# Designing a nanobody against an ANR family transcriptional regulator

The target was a transcriptional regulator of the ANR family, or possibly one domain of it. Its binding site lay on helices, where aromatic side chains were flanked by charged ones.

Target sequence: MKKLESYRDFSQHAAEMERAGAWKQAESAWEKAATVARRRENQEWAENRRLFCAHYVRYPARRPEVNHG

Starting nanobody: QVQLVESGGGLVQAGGSLRLSCAASGYISSIDMYGWYRQAPGKERELVAGIITGDGGTYYADSVKGRFTISRDNAKNTVYLQMNSLKPEDTAVYYCAAGGFGDSPKYYWGQGTQVTVSS

Predicted structure:
């Protein structure tokens, strides 16, 4: 069993969840990534992606289709 | 691959207004979120406002809600920060940032523009 403990692990999982349109799971994974980040740039990125995902958790009707980038 | 150029900073008296601009160029089709950050002397850089390109959704730090407005001109690939009712504590270097959805998440940063609010 591989634990998701590093920033890389959490951020990769979060990106996978975003690509799959699993917005709540993506939001949660970005939150973990921001919590464990040691570099300020990673913390800033993860927090912004969390906000991005949280927007689509709150407004499901605005969600983009997965293949629109 | 993405260049961001801020402009519009300057010296202004408290209560005044400024409009910052951030012109984006390069491979910008992958950018799905822009943000404005600021860094005052001796403080950590903080997020001030953000905008999502897809639907125009915005967010603001509590310290600027009701005073600052982020907007985007999609035809010009330019993001704006309208700053009203400025206070001395808004004095900082303001940075534009842009992020793209992808496997290798990357934030691009501008050089920053100085905003100084005098009492």
């Amino acid at each position: 069993m591989k634990k998701l403990e590093s920033y890389r692990d959490f951020s990769q999982h979060a990106a996978e969840m975003e690509r799959a349109g699993a917005w709540k799971q993506a939001e949660s994974a970005w939150e973990k990534a921001a919590t464990v980040a040691r570099r300020r740039e990673n913390q800033e990125w993860a927090e912004n992606r969390r906000l991005f995902c949280a927007h689509y958790v709150r407004y499901p009707a605005r969600r983009p289709e997965v293949n629109h980038g | 691959q993405v260049q961001l150029v801020e402009s519009g900073g300057g010296l202004v008296q408290a209560g005044g207004s400024l409009r910052l601009s951030c012109a984006a160029s390069g491979y910008i089709s992958s950018i799905d979120m822009y943000g404005w950050y600021r860094q005052a002397p001796g403080k950590e850089r903080e997020l001030v406002a953000g905008i999502i390109t897809g639907d125009g959704g915005t967010y603001y730090a509590d310290s600027v809600k009701g005073r600052f407005t982020i907007s985007r001109d999609n035809a010009k690939n330019t993001v704006y920060l309208q700053m009203n009712s400025l206070k001395p504590e808004d004095t900082a270097v303001y940075y534009c940032a842009a992020g793209g959805f992808g496997d290798s998440p990357k934030y691009y940063w501008g050089q920053g523009t100085q905003v100084t609010v005098s009492s």

All structures and outcomes here were computed, and none was measured. Residues are numbered sequentially along each chain, without an antibody numbering scheme. Every candidate was made from the running best and compared with it, and all mutations were in the nanobody.

## The CDR2 side

The first candidate carried Asp55→Tyr in CDR2. The aspartate had packed against target His55 and Arg62, hydrogen bonding to the histidine and forming a salt bridge with the arginine. The mutation was predicted to destabilize the complex severely, and no reliable binding mode emerged. A bulky, neutral ring probably could not replace a compact carboxylate beside these residues.

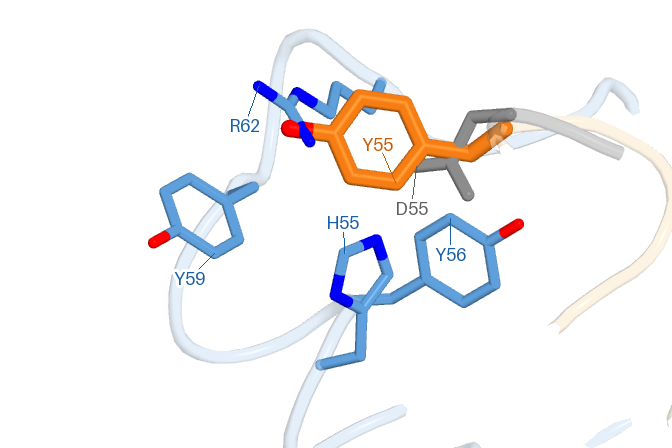
Asp55→Tyr is overlaid on the earlier pose near target His55 and Arg62, with the old side chain gray, the new one orange and target residues blue. Here and below, any dashes link polar atoms that lie close in one sampled model; the text goes by what most predictions agree on, which may be fewer bonds.

Nanobody Tyr59 lay against target Leu51 and hydrogen bonded to target Asn48. With Tyr59→His, predicted binding was essentially unchanged, and the starting design remained the running best. Histidine kept the leucine contact without the hydrogen bond, suggesting that the ring mattered more than the hydroxyl.

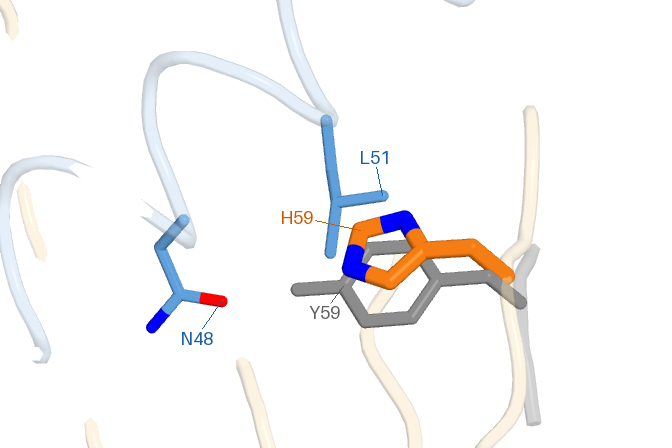
Tyr59→His is shown with target Asn48 and Leu51.

## CDR3 and CDR1 around the target's tryptophan

Tyr107→Gln replaced a CDR3 ring that rested on target Trp45 and Asn48 and hydrogen bonded to the latter. This candidate was predicted to bind better and became the running best. Glutamine retained only the tryptophan contact in this model, although later models also showed it bonded to the asparagine. A slimmer polar side chain may have fitted more easily.

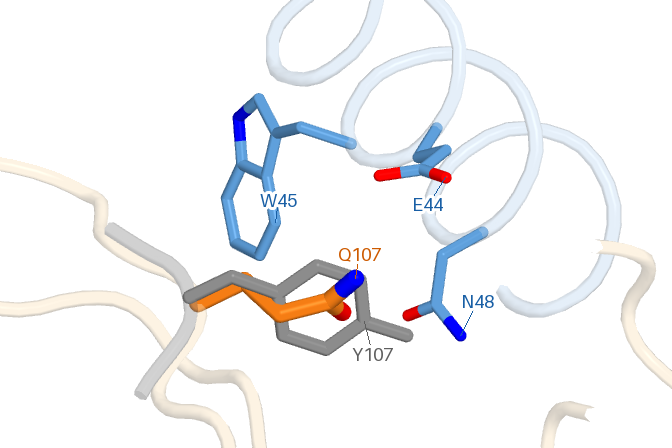
Tyr107→Gln is shown with target Glu44, Trp45 and Asn48.

In CDR1, Met33→Leu altered a residue that packed on target Phe52. The candidate was predicted to bind worse and was dropped. Yet leucine also reached target Trp45 and Asn48, while nanobody Tyr37 and Tyr59 gained hydrogen bonds to the target's Glu44 backbone and Asn48, respectively. The added contacts did not explain the loss, though flexible methionine may have fitted better than branched leucine.

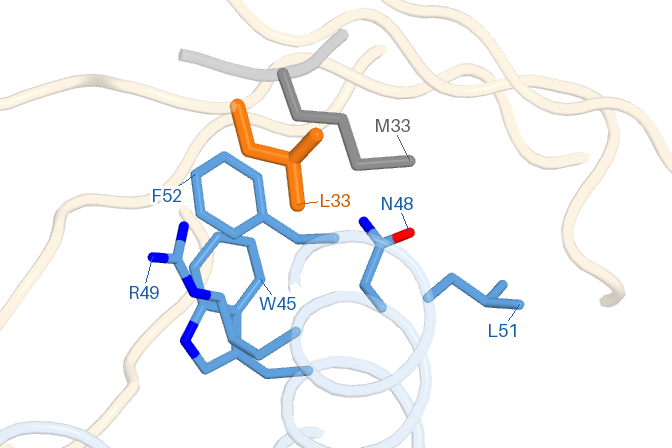
Met33→Leu is shown with target Trp45, Asn48 and Phe52.

Lys106→Ile changed a CDR3 residue that only grazed target Trp45. It was predicted to destabilize the complex and was not kept. Isoleucine made equally little contact, so any cause was probably indirect, such as the loss of a charge or a change in loop shape.

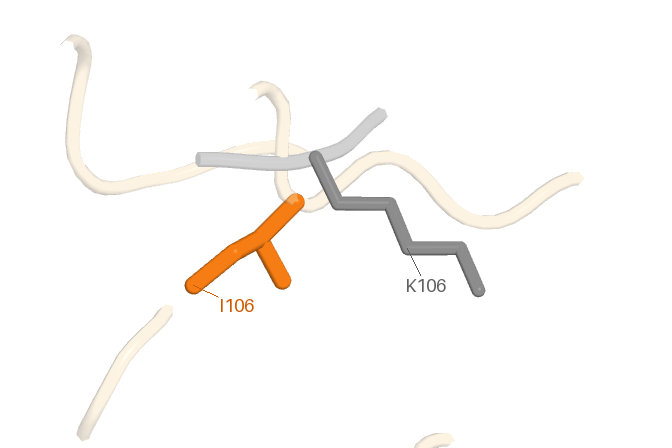
Lys106→Ile is shown with no target residue near enough to draw.

## The contact with the target's leucine

In the running best, nanobody Tyr59 rested on target Leu51. The candidate with Tyr59→Arg was predicted to bind worse. Arginine still reached the leucine, but its flexible, charged side chain was perhaps a poorer cover for a hydrophobic surface.

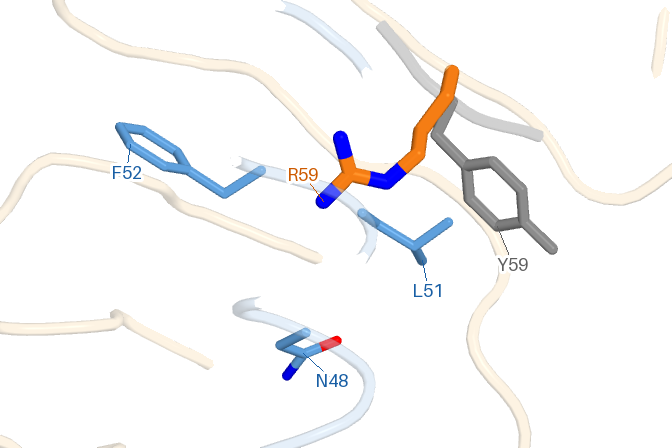
Tyr59→Arg is shown with target Asn48, Leu51 and Phe52.

Tyr59→Ser put a small side chain at the same leucine contact. The model predicted a less stable complex, so tyrosine stayed. Serine scarcely reached target Leu51, and together the substitutions here suggested a preference for an aromatic ring.

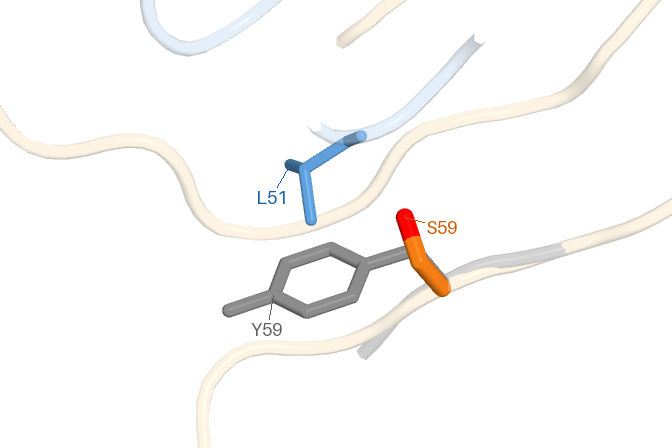
Tyr59→Ser is shown with target Leu51.

## The loops at the rim

One candidate combined Gly56→Asp in CDR2 with Gly100→Ala and Asp103→Leu in CDR3. Gly100 had brushed target Trp45 and Arg49, while the other two had no persistent target contact. The combination was predicted to stabilize the complex, and all three mutations were carried forward. Ala100 only brushed the tryptophan, and Asp56 and Leu103 made no lasting contact. Replacing glycines may have stiffened the loops, but no single mutation could be credited.

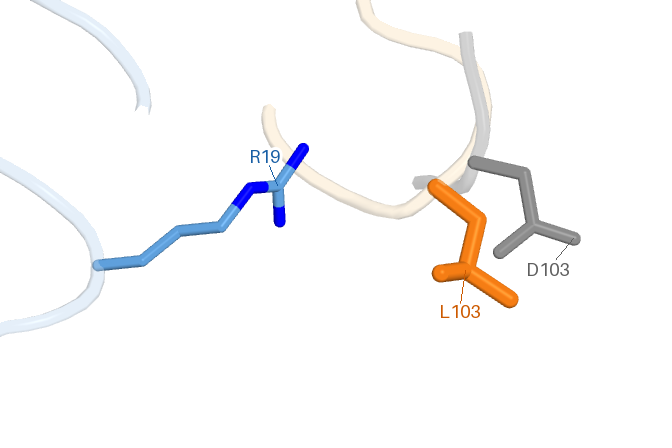
Asp103→Leu is shown with target Arg19.

Ala100→Trp, Gly102→Gln and Gln107→His came next, together. Ala100 had grazed target Trp45, the Gly102 backbone had hydrogen bonded to target Arg19, and Gln107 had packed on target Trp45 and bonded to target Asn48. Binding was predicted to be worse, and the set was discarded.

Trp100 added little contact, Gln102 lost the backbone bond, and His107 kept the glutamine's contacts while also reaching target Glu44. Nanobody Phe101 shifted from target Glu18 and Arg19 to target Trp30 and Trp45. That rearrangement may have been costly, but this candidate could not separate the mutations' effects.

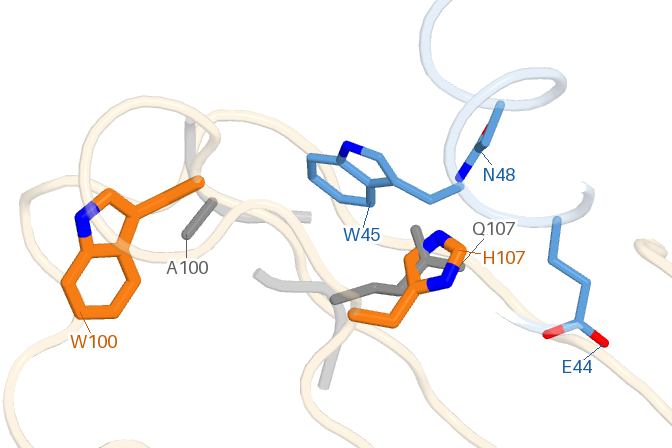
Gln107→His and Ala100→Trp are shown with target Glu44, Trp45 and Asn48.

Lys106→Leu revisited the lysine at the fringe of target Trp45. This candidate was predicted to bind far worse, and the model could not place it with confidence. The lysine's sparse contact did not account for this, but both aliphatic replacements had fared poorly, hinting at a role for its charge or polarity.

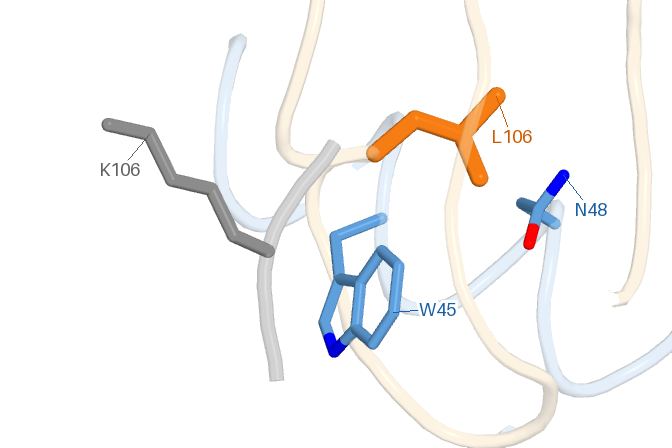
Lys106→Leu is overlaid on the earlier pose near target Trp45 and Asn48.

## Beside the target's arginines

Asp32→Tyr replaced a CDR1 residue that formed a salt bridge with target Arg49 and packed on target Phe52, while sitting near the like charge of target Glu18. A large destabilization was predicted, with no dependable pose. Losing the salt bridge presumably outweighed any relief from repulsion.

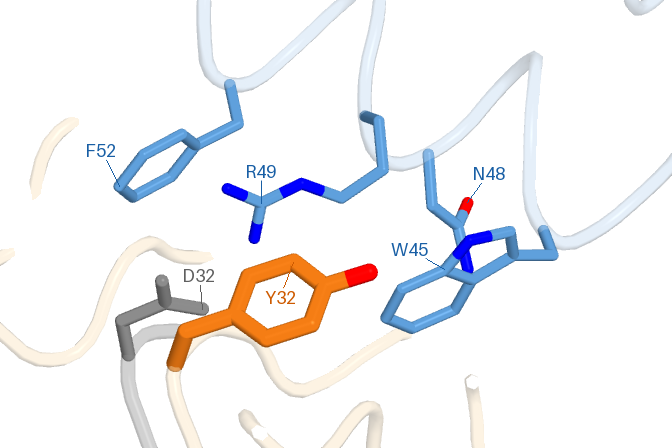
Asp32→Tyr is shown with target Arg49 and Phe52.

Gly102→Gln was then made alone, at the residue whose backbone bonded to target Arg19. It was predicted to stabilize the complex and joined the running best. Glutamine held no steady target contact, so the benefit may have come through loop conformation. The earlier predicted loss with this mutation therefore probably arose from Trp100, His107 or the combination.

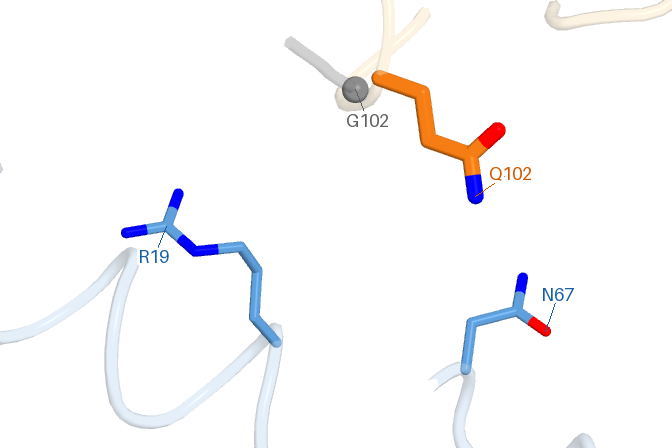
Gly102→Gln is shown with target Arg19 and Asn67.

Asp55→Pro exchanged the partner of target His55 and Arg62 for a rigid residue. The candidate was predicted to bind much worse, and its placement was uncertain. Proline and tyrosine differ greatly in shape but both lack the carboxylate, which pointed to the lost polar interactions as a shared cause.

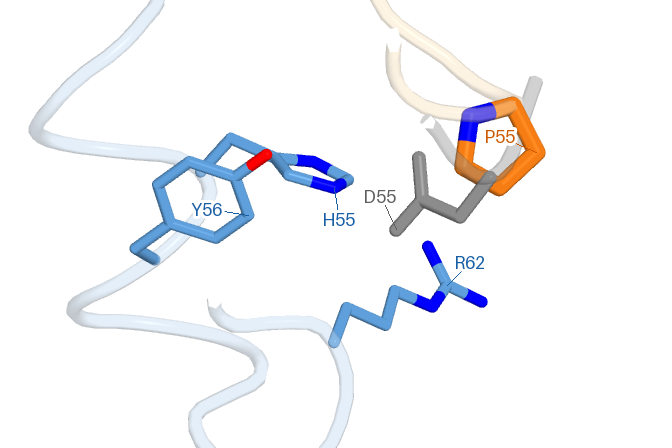
Asp55→Pro is shown with target His55, Tyr56 and Arg62.

## The aromatic center

Met33→Leu, Pro105→Lys and Gln107→Met were tested together. Met33 now packed on target Leu51 and Phe52, the Pro105 backbone hydrogen bonded to target Trp45, and Gln107 lay against target Trp45 and Asn48, bonding to the latter. Predicted stability hardly moved, and the running best stood.

Leu33 kept the methionine's contacts, Lys105 only skimmed the tryptophan, and Met107 lost the hydrogen bond but added packing on target Glu44. Because Leu33 alone had been unfavorable in an earlier design, opposing effects may have cancelled.

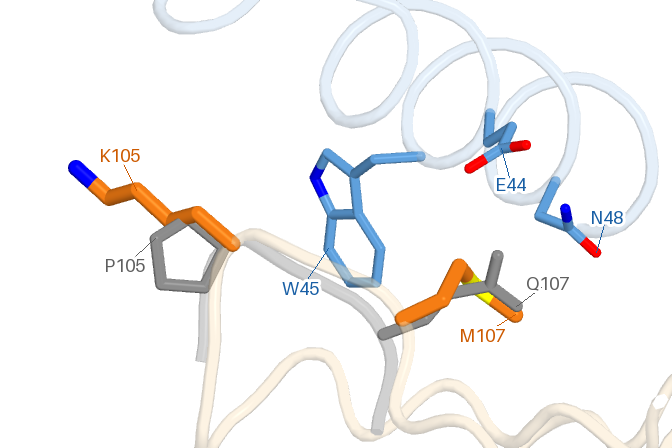
Gln107→Met and Pro105→Lys are shown with target Glu44, Trp45 and Asn48.

Another candidate joined Asp32→Gln, Met33→Tyr and Gln107→Tyr. The original residues had supplied, respectively, the salt bridge to target Arg49, packing on target Leu51 and Phe52, and contacts with target Trp45 and Asn48. These mutations were predicted to destabilize the complex greatly, leaving no credible docked arrangement. The lost charge was a plausible cause, although either tyrosine could have contributed.

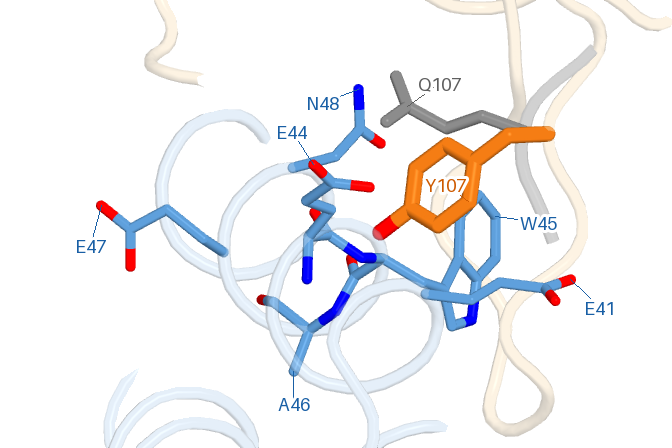
Gln107→Tyr is overlaid on the earlier pose near target Glu44, Trp45 and Asn48.

Asp32→Ile placed a hydrophobic residue where aspartate met target Arg49 and Phe52. Far worse binding was predicted, and the model settled on no trustworthy pose. Every candidate lacking Asp32 had now fared this way, supporting the inference that its charge helped anchor the nanobody.

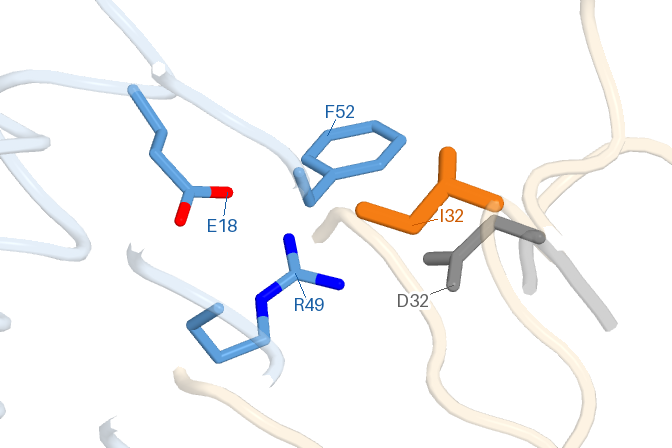
Asp32→Ile is shown with target Glu18, Arg49 and Phe52.

Pro105→Ile changed the residue whose backbone bonded to target Trp45. The candidate was predicted to bind about as well and was not adopted. The backbone bond survived, and nanobody Lys106 gained a salt bridge to target Glu41 without evident net benefit.

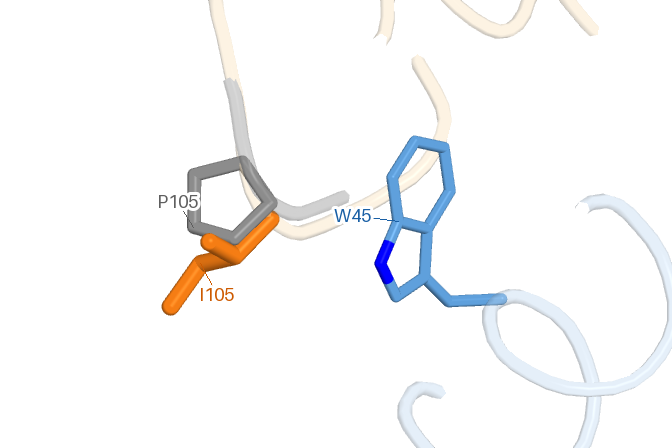
Pro105→Ile is shown with target Trp45.

Pro105→Thr put a small polar side chain at that same tryptophan contact. Again the predicted stability was much the same, so proline remained. The hydrogen bond persisted, and its reliance on the backbone probably explained the tolerance.

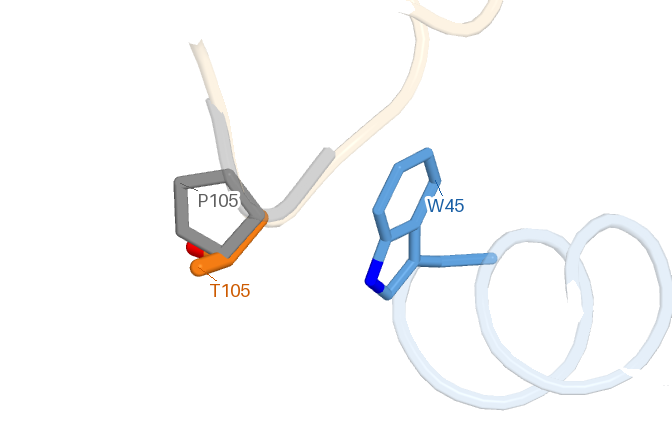
Pro105→Thr is shown with target Trp45.

## The complex as a whole

The best design carried Gly56→Asp, Gly100→Ala, Gly102→Gln, Asp103→Leu and Tyr107→Gln. It was predicted to bind far better than the starting nanobody, with a confidently modelled interface.

Final nanobody: QVQLVESGGGLVQAGGSLRLSCAASGYISSIDMYGWYRQAPGKERELVAGIITGDDGTYYADSVKGRFTISRDNAKNTVYLQMNSLKPEDTAVYYCAAGAFQLSPKQYWGQGTQVTVSS

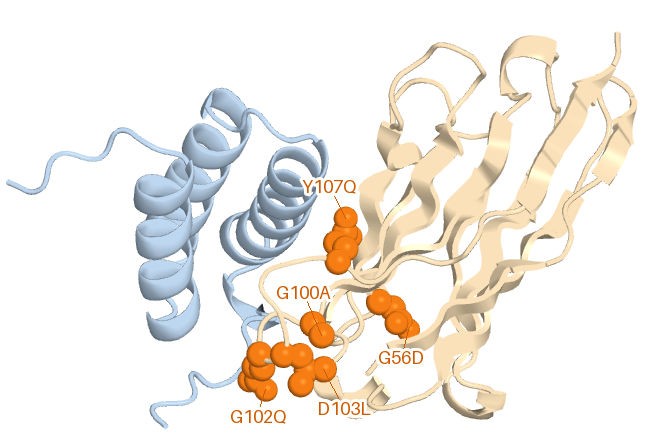
The final complex is shown with the target pale blue, the nanobody pale orange and the mutated side chains as orange spheres.

## What the target wanted from a binder

The predictions favored acidic side chains at nanobody positions 32 and 55, facing target Arg49 and the target's His55 and Arg62. Between them, target Leu51 and Phe52 suited flexible methionine at position 33, and the leucine suited a ring at position 59. Near target Trp45 and Asn48, glutamine at position 107 was preferred to tyrosine, while position 105 tolerated varied side chains.

Other modelled contacts came from positions that were never mutated. Nanobody Ile52 packed on target Phe52 and His55, and nanobody Phe101 on target Ala15, Glu18, Arg19 and Arg49. In the framework, Glu44 paired with target Arg40, while Arg45 and Trp109 met target Glu44.

The predictions argued against removing either anchoring aspartate, putting arginine or serine at position 59, or replacing Lys106 with an aliphatic residue. They favored Gln102 and, as a group, Asp56, Ala100 and Leu103. These residues scarcely touched the target, so loop shape may have mattered alongside direct contact.